Sequence variation in a minibinder directed at a family 2 glycosyltransferase

The binder covered a largely hydrophobic surface on a glycosyltransferase family 2 protein from Roseobacteraceae, formed by an exposed strand edge, the strand beside it, and the flanking helices and loops. All structures and binding effects described here were computed with a model, and none was measured.

Target sequence: MNWGLSATILAPAADILRFAAYHIELGAHRLYIYLDDDNPAAFNPLKDHPKVRVQTCDAAHWKKLGGRRPVKHQARQTMNATHAYHRRAEVDWLIHMDADEFTWMPTSSLCRT

Starting binder, 64 residues: MSWKKMSLEEFKERFPEIAEIVIKILGPDYEEYDIWARQEGNKTKIQVYARKDDGEKPIEIVKV

Backbone model:
Amino acid sequence: MNWGLSATILAPAADILRFAAYHIELGAHRLYIYLDDDNPAAFNPLKDHPKVRVQTCDAAHWKKLGGRRPVKHQARQTMNATHAYHRRAEVDWLIHMDADEFTWMPTSSLCRT
Amino acid sequence: MSWKKMSLEEFKERFPEIAEIVIKILGPDYEEYDIWARQEGNKTKIQVYARKDDGEKPIEIVKV
Repeated sequence: MNWGLSATILAPAADILRFAAYHIELGAHRLYIYLDDDNPAAFNPLKDHPKVRVQTCDAAHWKKLGGRRPVKHQARQTMNATHAYHRRAEVDWLIHMDADEFTWMPTSSLCRT
Repeated sequence: MSWKKMSLEEFKERFPEIAEIVIKILGPDYEEYDIWARQEGNKTKIQVYARKDDGEKPIEIVKV
């Protein structure tokens, strides 16, 4: 069984890379990572990983998906999850998650709640 | 089709491989979550909600 994971993430690069490594180690076949800001320290290492499909959610991205960047984080997650779903040919199951709600994140993530 | 609530045991029985992954993602509090499933044509959607936070779901899963 091949599974994929999609997430829209606004976090320091170290946290995003740790998130990616954790789920690859857990057995993820593909990661669809949507960077919710301009984050080249995360983007550059992720773009070269064979299991990772990373995108920066810039103005061109939102124009492609339907116009403007949604104000609400959950709306951005939903649009990106739909985009990831159209790429589902590589997996049997696709998991969409809110990465900010899990304790696997570093202690600094917990302090931000 | 409407959403149907599913017990954790039923989830493990019907979808053992993805249930194992989800439990690892949720961590030690996995029993604090409710499982809901809906069939949309040929795809199965599963939503996992924190029982005490019914307006917010941390995970949605789609079987293709």

The binder's fourth strand and terminal residue ran along the target, forming backbone hydrogen bonds with target D92, L94, H96 and D98. Its second helix lay across target side chains that included W3, H23, W93 and I95. Each mutant was made from the current lead, initially the starting design, and compared with it. Below, residues belong to the binder unless assigned to the target.

1. I18->N was predicted to be damaging. In the second helix, isoleucine had rested against target W93 and I95, whereas asparagine reached only the tryptophan. The binder shifted, and F15 and I46 lost contact with target W93. A polar amide probably suited this hydrophobic cluster poorly.

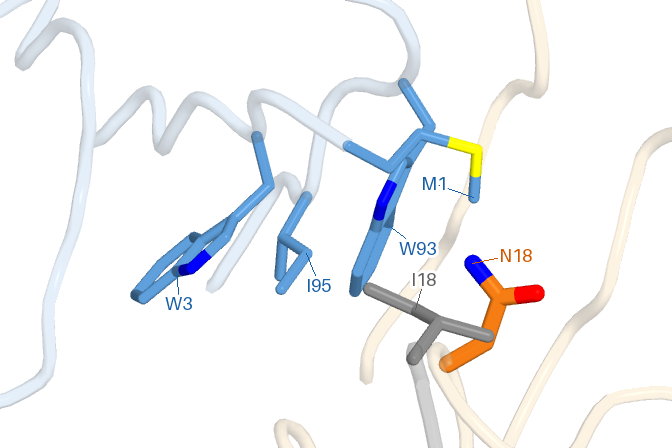
The I18->N edit is shown with the old side chain in gray, the new one in orange, and target M1, W3, W93 and I95 in blue. In every panel, a dashed line is a polar contact in that particular model; the discussion ignores those that don't recur across predictions.

2. With E17->R, I21->F and L26->K, computed binding went down sharply. The original helix residues had touched target M1, W3 and, marginally, F102, respectively. The mutant could not be placed reliably on the target, and the effects of added bulk and positive charge could not be separated.

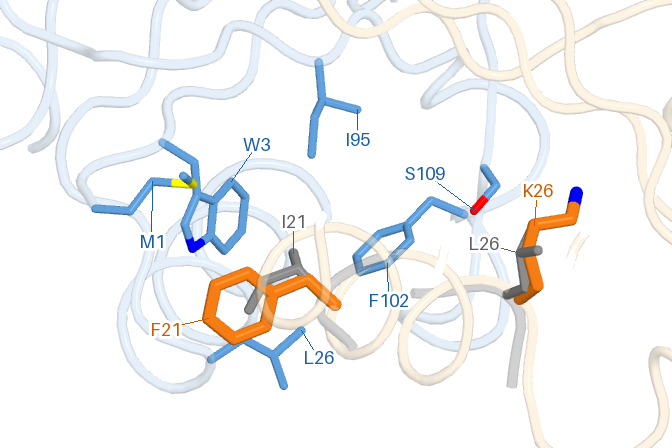
I21->F and L26->K are shown near target M1, W3, I95 and F102.

3. E60->Q left predicted binding essentially unchanged. Both residues made the same backbone hydrogen bond from the fourth strand to target H96, suggesting that the side-chain charge mattered little. The edit was not retained.

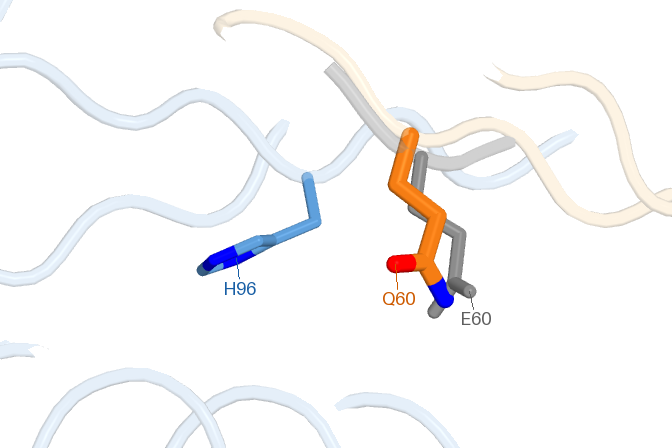
E60->Q is shown beside target H96.

4. The mutant carrying K24->R, I25->Y and E56->D came out far behind in the prediction. K24 had contacted target L26, I25 had nestled among target H23, M97 and F102, and E56 had lain near target E101. No dependable binding arrangement emerged afterwards. Tyrosine may have crowded the isoleucine's site, although that edit was not tested alone.

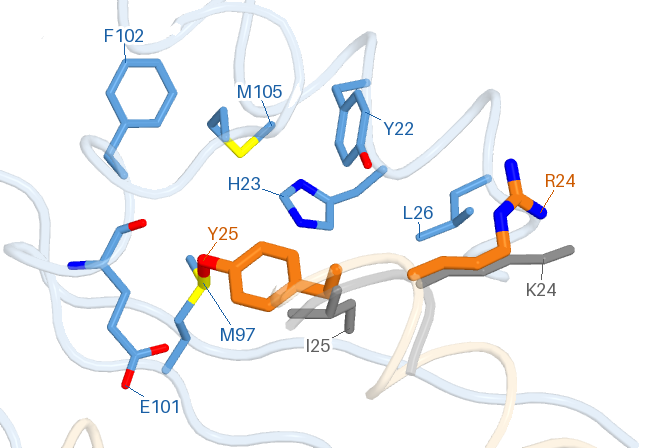
I25->Y and K24->R appear among target Y22, H23, L26, M97 and F102.

5. Combining E17->V, I21->L and E60->P made the modelled interaction much weaker. The replaced residues had met target M1, W3 and H96, respectively, and the mutant's placement was uncertain. Proline lacks a backbone amide hydrogen and could have disrupted strand pairing, but the helix edits may also have contributed.

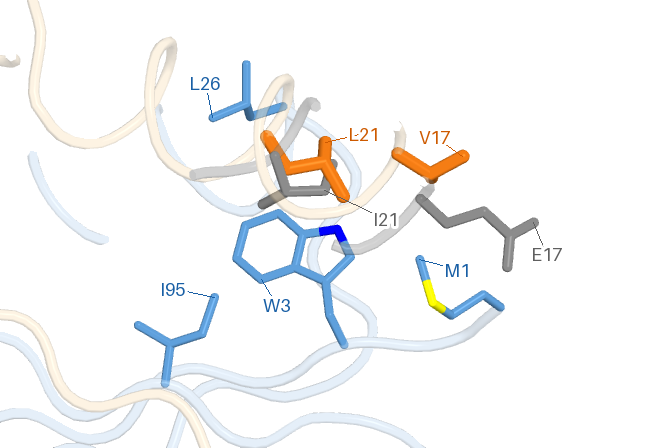
I21->L and E17->V are drawn with target M1, W3, L26 and I95.

6. Predicted binding was weaker after K24->F, I25->Q and K43->E. These edits altered the helix residues facing target L26, H23, M97 and F102, and reversed a charge on the third strand beside target Y85. The new contacts could not be established, so the loss of a hydrophobic side chain at position 25 was only one possible cause.

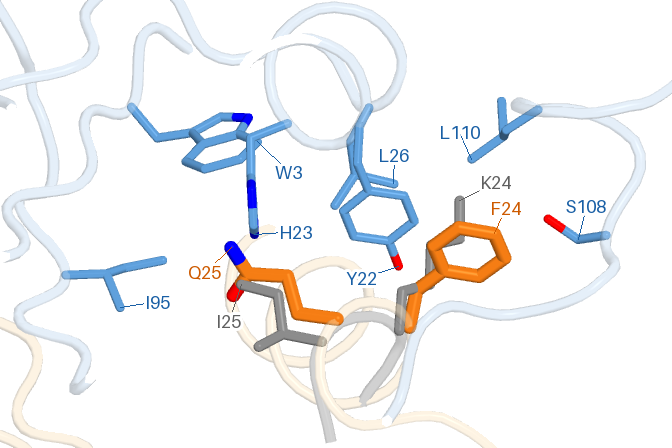
I25->Q and K24->F are shown with target W3, Y22, H23 and L26.

7. E56->N was predicted to be tolerated. Glutamate on the fourth strand had sat close to the similarly charged target E101, while asparagine merely grazed target Q74. Removing the apparent repulsion, along with that contact, brought no net benefit, and the starting design remained the current lead.

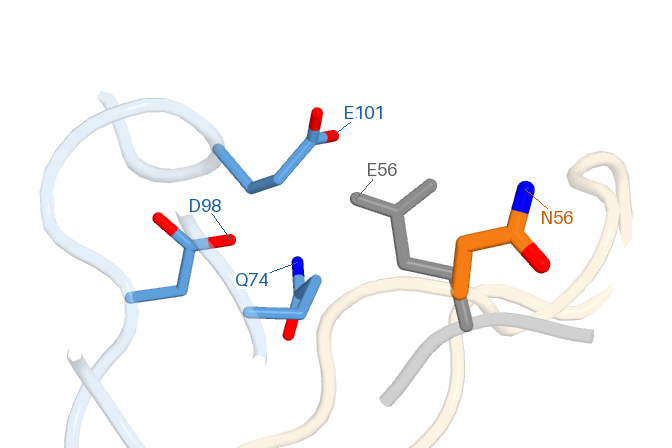
E56->N appears with target Q74, D98 and E101.

8. V62->S came out ahead in the prediction and became the current lead. Like valine, serine on the fourth strand contacted target Y85 and paired with the backbone of target L94. Elsewhere, I21 gained target M1 and E56 was no longer close to the like charge of target E101, while K24 lost its packing against target L26 and P58 its backbone bond to target D98. The unchanged local contacts did not explain the gain.

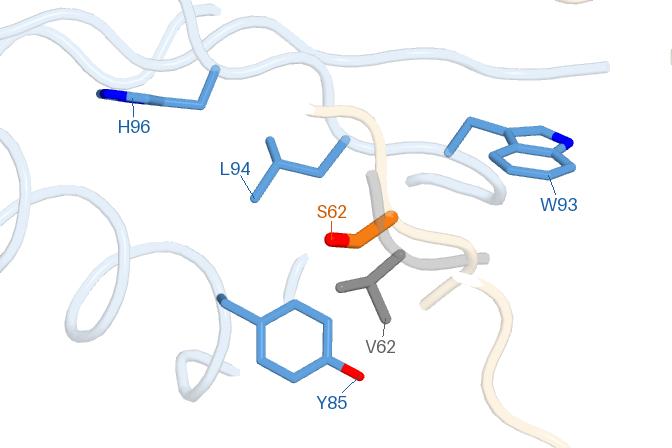
V62->S is shown with target Y85, W93, L94 and H96.

9. After I18->P, computed binding stayed about level. Proline kept target W93 but lost target I95, and F15 also parted from that tryptophan. New contacts of I21, K57 and V64 with target I95, M97 and D92, respectively, may have compensated. Although proline often strains helices, it preserved the nonpolar character that asparagine had removed. It was not carried forward.

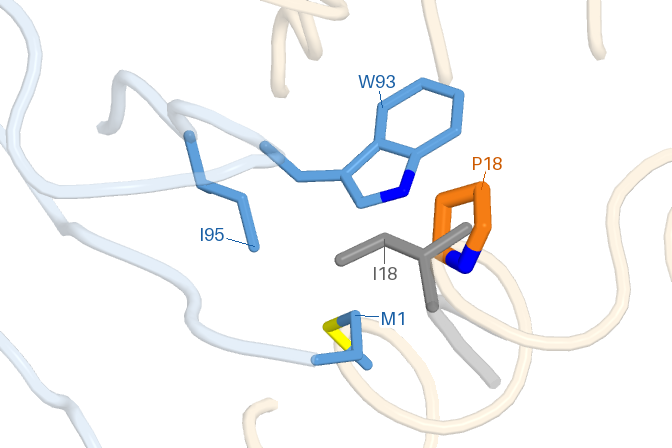
I18->P is drawn beside target M1, W93 and I95.

10. Together, I21->T, E56->R and S62->V made little difference to predicted binding. Threonine retained target W3 but not M1, position 56 still had no lasting partner, and valine reproduced the contacts of serine. V64 gained target D92. The other edits may have offset the return to valine, and the current lead kept S62.

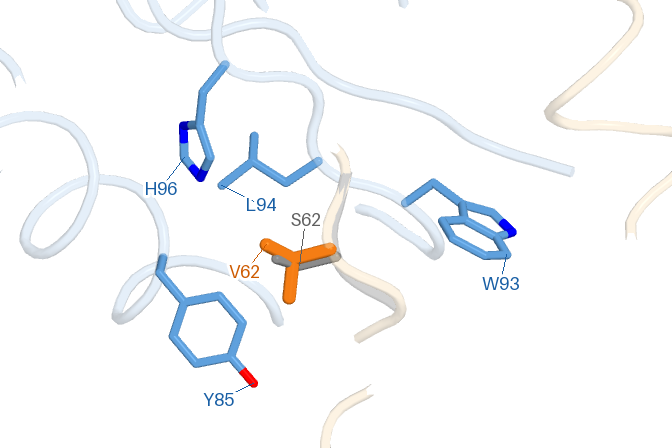
S62->V appears with target Y85, W93, L94 and H96.

11. The modelled interaction got stronger with S62->Q, which was carried forward. Glutamine preserved the contacts with target Y85 and L94 and also reached target H96, lying against it and forming a hydrogen bond. Nearby, V64 gained target R88, V91 and D92. The longer polar side chain plausibly helped to seat this end of the strand.

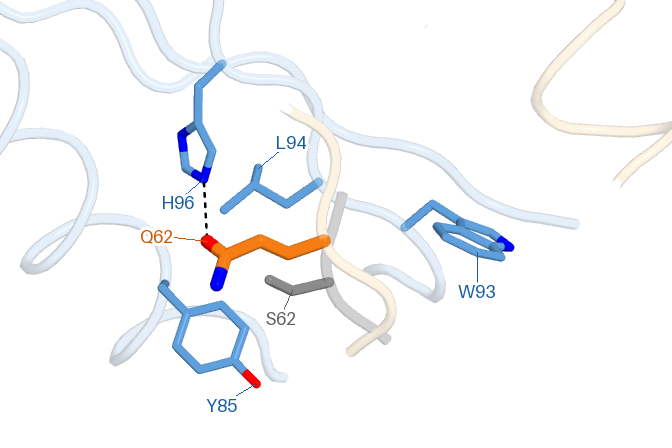
S62->Q is shown among target Y85, W93, L94 and H96.

12. I61->Q was predicted to be severely damaging. Isoleucine had projected from the fourth strand onto target W93 and I95, and its replacement left no trustworthy model of the complex. This single edit suggested that the paired strand also needed hydrophobic packing here.

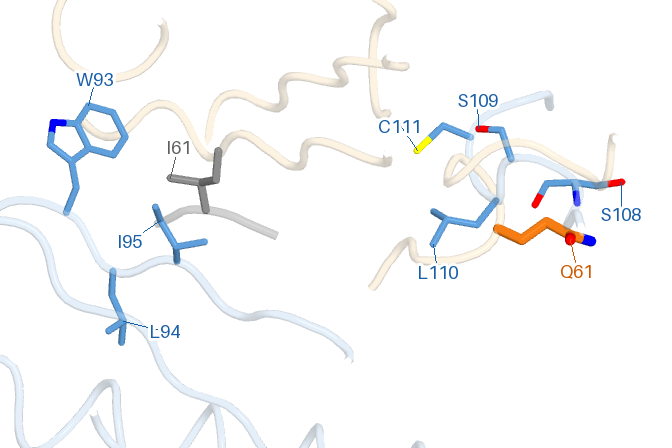
The I61->Q mutant is laid onto the earlier design's pose, near target W93, L94 and I95.

13. Computed binding went down steeply with I18->W. Isoleucine had fitted against target W93 and I95, whereas the mutant found no well-defined position. Tryptophan is hydrophobic, but its ring system was probably too large for the space.

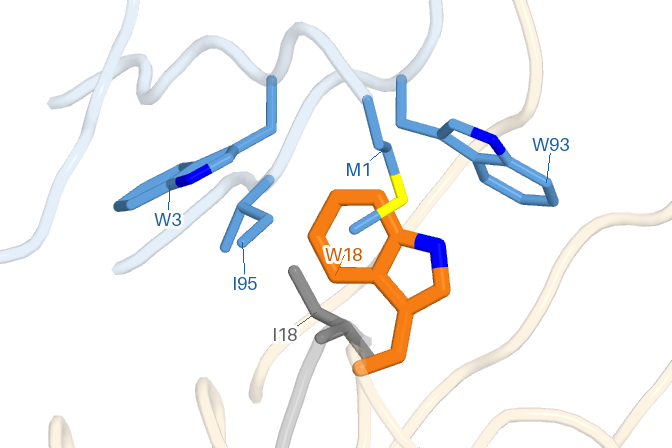
I18->W is drawn with target M1, W3, W93 and I95.

14. P58->V came out about even in the prediction and was not adopted. Proline on the fourth strand had only brushed target D98, and valine had no persistent contact. Hydrogen bonds from the backbones of K24 and I25 to target Y22 disappeared without evident cost.

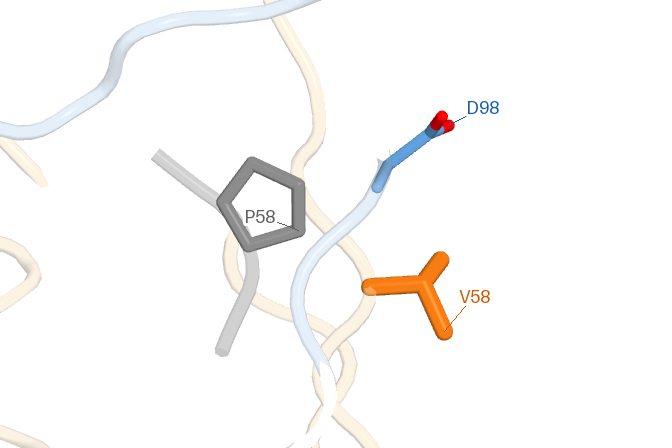
P58->V is shown near target D98.

15. With Y30->E, predicted binding was much weaker. Neither residue at this loop position contacted the target consistently. Target M1 exchanged I21 for I18, and I25 lost its bond to target Y22, changes that hardly explained so large an effect. The tyrosine may instead have supported the binder's own fold.

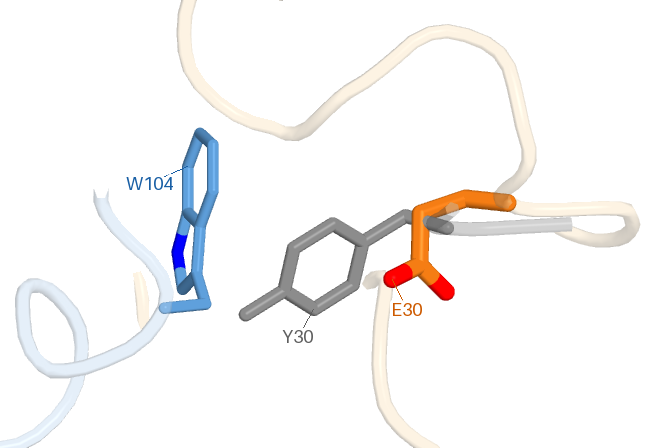
Y30->E appears with target W104.

16. The combination of I21->V, P58->V and I59->L was predicted to be advantageous and became the current lead. V21 kept target W3 but lost M1, and V58 made only glancing contacts. L59 settled against target I95 and M97, where isoleucine had scarcely reached the surface. E60 and Q62 no longer packed against target H96, and Q62 lost its hydrogen bond to it. Better hydrophobic coverage by L59 was a plausible contributor, although no mutant isolated it.

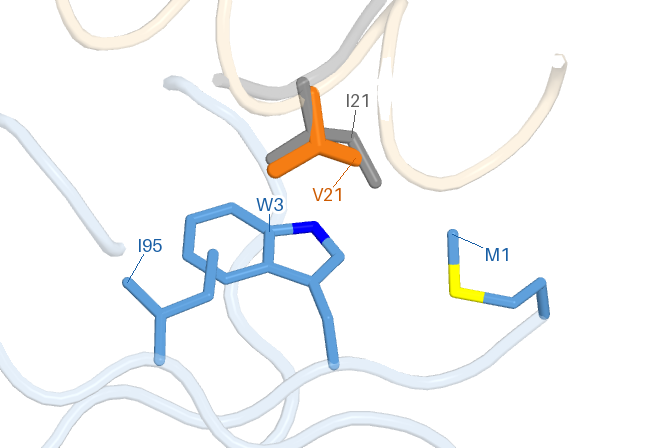
I21->V is shown with target M1, W3 and I95.

17. K24->E, Q47->E and R51->V together weakened the modelled interaction. Position 24 still skimmed target Y22 and L26, and positions 47 and 51 on the third strand still lacked stable target contacts. I25 lost its bond to target Y22, a loss tolerated in mutant 14. The contacts thus explained little, though the shift towards negative charge may have been unfavorable.

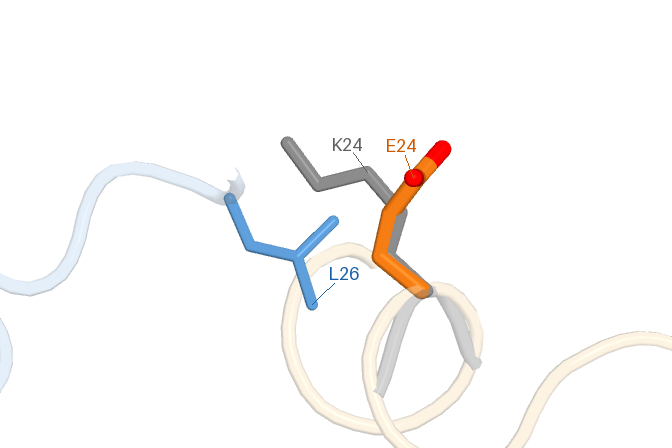
K24->E is shown near target L26, with the old binder laid onto the new pose.

18. K24->R had no appreciable effect on computed binding. Lysine had lightly touched target Y22 and L26, while arginine hydrogen-bonded to the backbone of the latter. Q62 regained its packing and hydrogen bond with target H96, and V64 reached target Y85. These additions apparently counted for little, and the current lead stood.

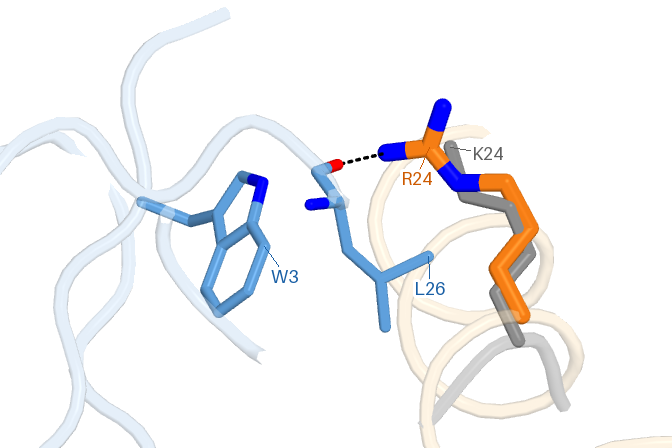
K24->R is drawn beside target W3 and L26.

19. The mutant with I18->L, K24->A and V64->Q was predicted to be tolerated and was not retained. L18 kept target W93 but not I95, A24 rested on target L26, and I25 lost its links to target Y22 and H23. At the terminus, glutamine exchanged target R88 and W93 for A89 and L94, while keeping target V91 and the backbone bond to target D92. Preserved strand pairing may have accommodated this exchange.

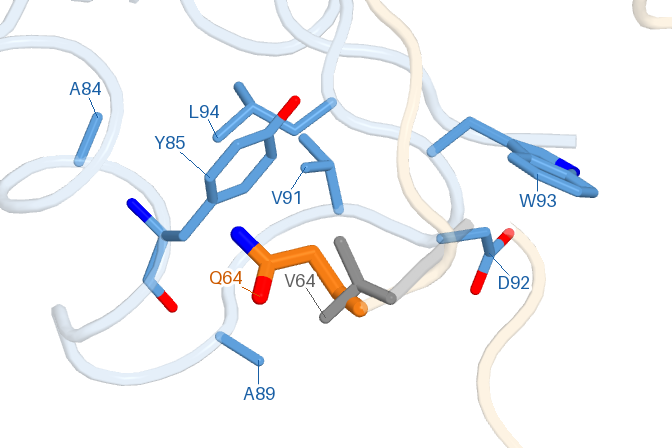
V64->Q appears among target A89, V91, D92, W93 and L94.

The best design overall was mutant 16, which carried I21->V, P58->V, I59->L and V62->Q relative to the start. Its predicted binding was far stronger than that of the starting design, and its interface was modelled with confidence.

Final binder: MSWKKMSLEEFKERFPEIAEVVIKILGPDYEEYDIWARQEGNKTKIQVYARKDDGEKVLEIQKV

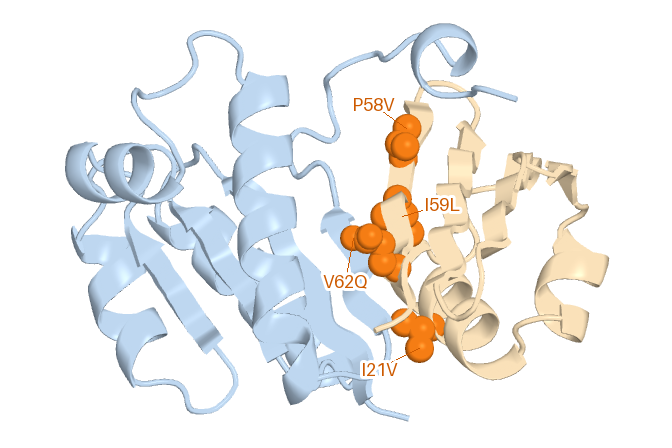
The whole final complex is shown with the target in pale blue, the binder in pale orange, and side chains that differ from the start as orange spheres.

For this target, the predictions favored a binder strand whose backbone paired with target H96, L94 and D92 through positions 60, 62 and 64. They also favored aliphatic side chains over the adjoining hydrophobic surface: I18 and I61 on target W93 and I95, L59 on target I95 and M97, and V21 and I25 on target W3, with F15 and I46 helping to enclose target W93. Position 18 accepted nonpolar residues of moderate size. Glutamine did best among the residues tried at position 62, although its hydrogen bond to target H96 appeared dispensable, and positions 56 and 58 were permissive in single edits.

The predictions disfavored a polar amide at position 18 or 61, tryptophan at 18, and glutamate in place of Y30. Proline at 60, aromatic residues at 21 or 25, glutamine at 25 and a broad shift towards negative charge also warranted caution, though each was seen only in combined edits.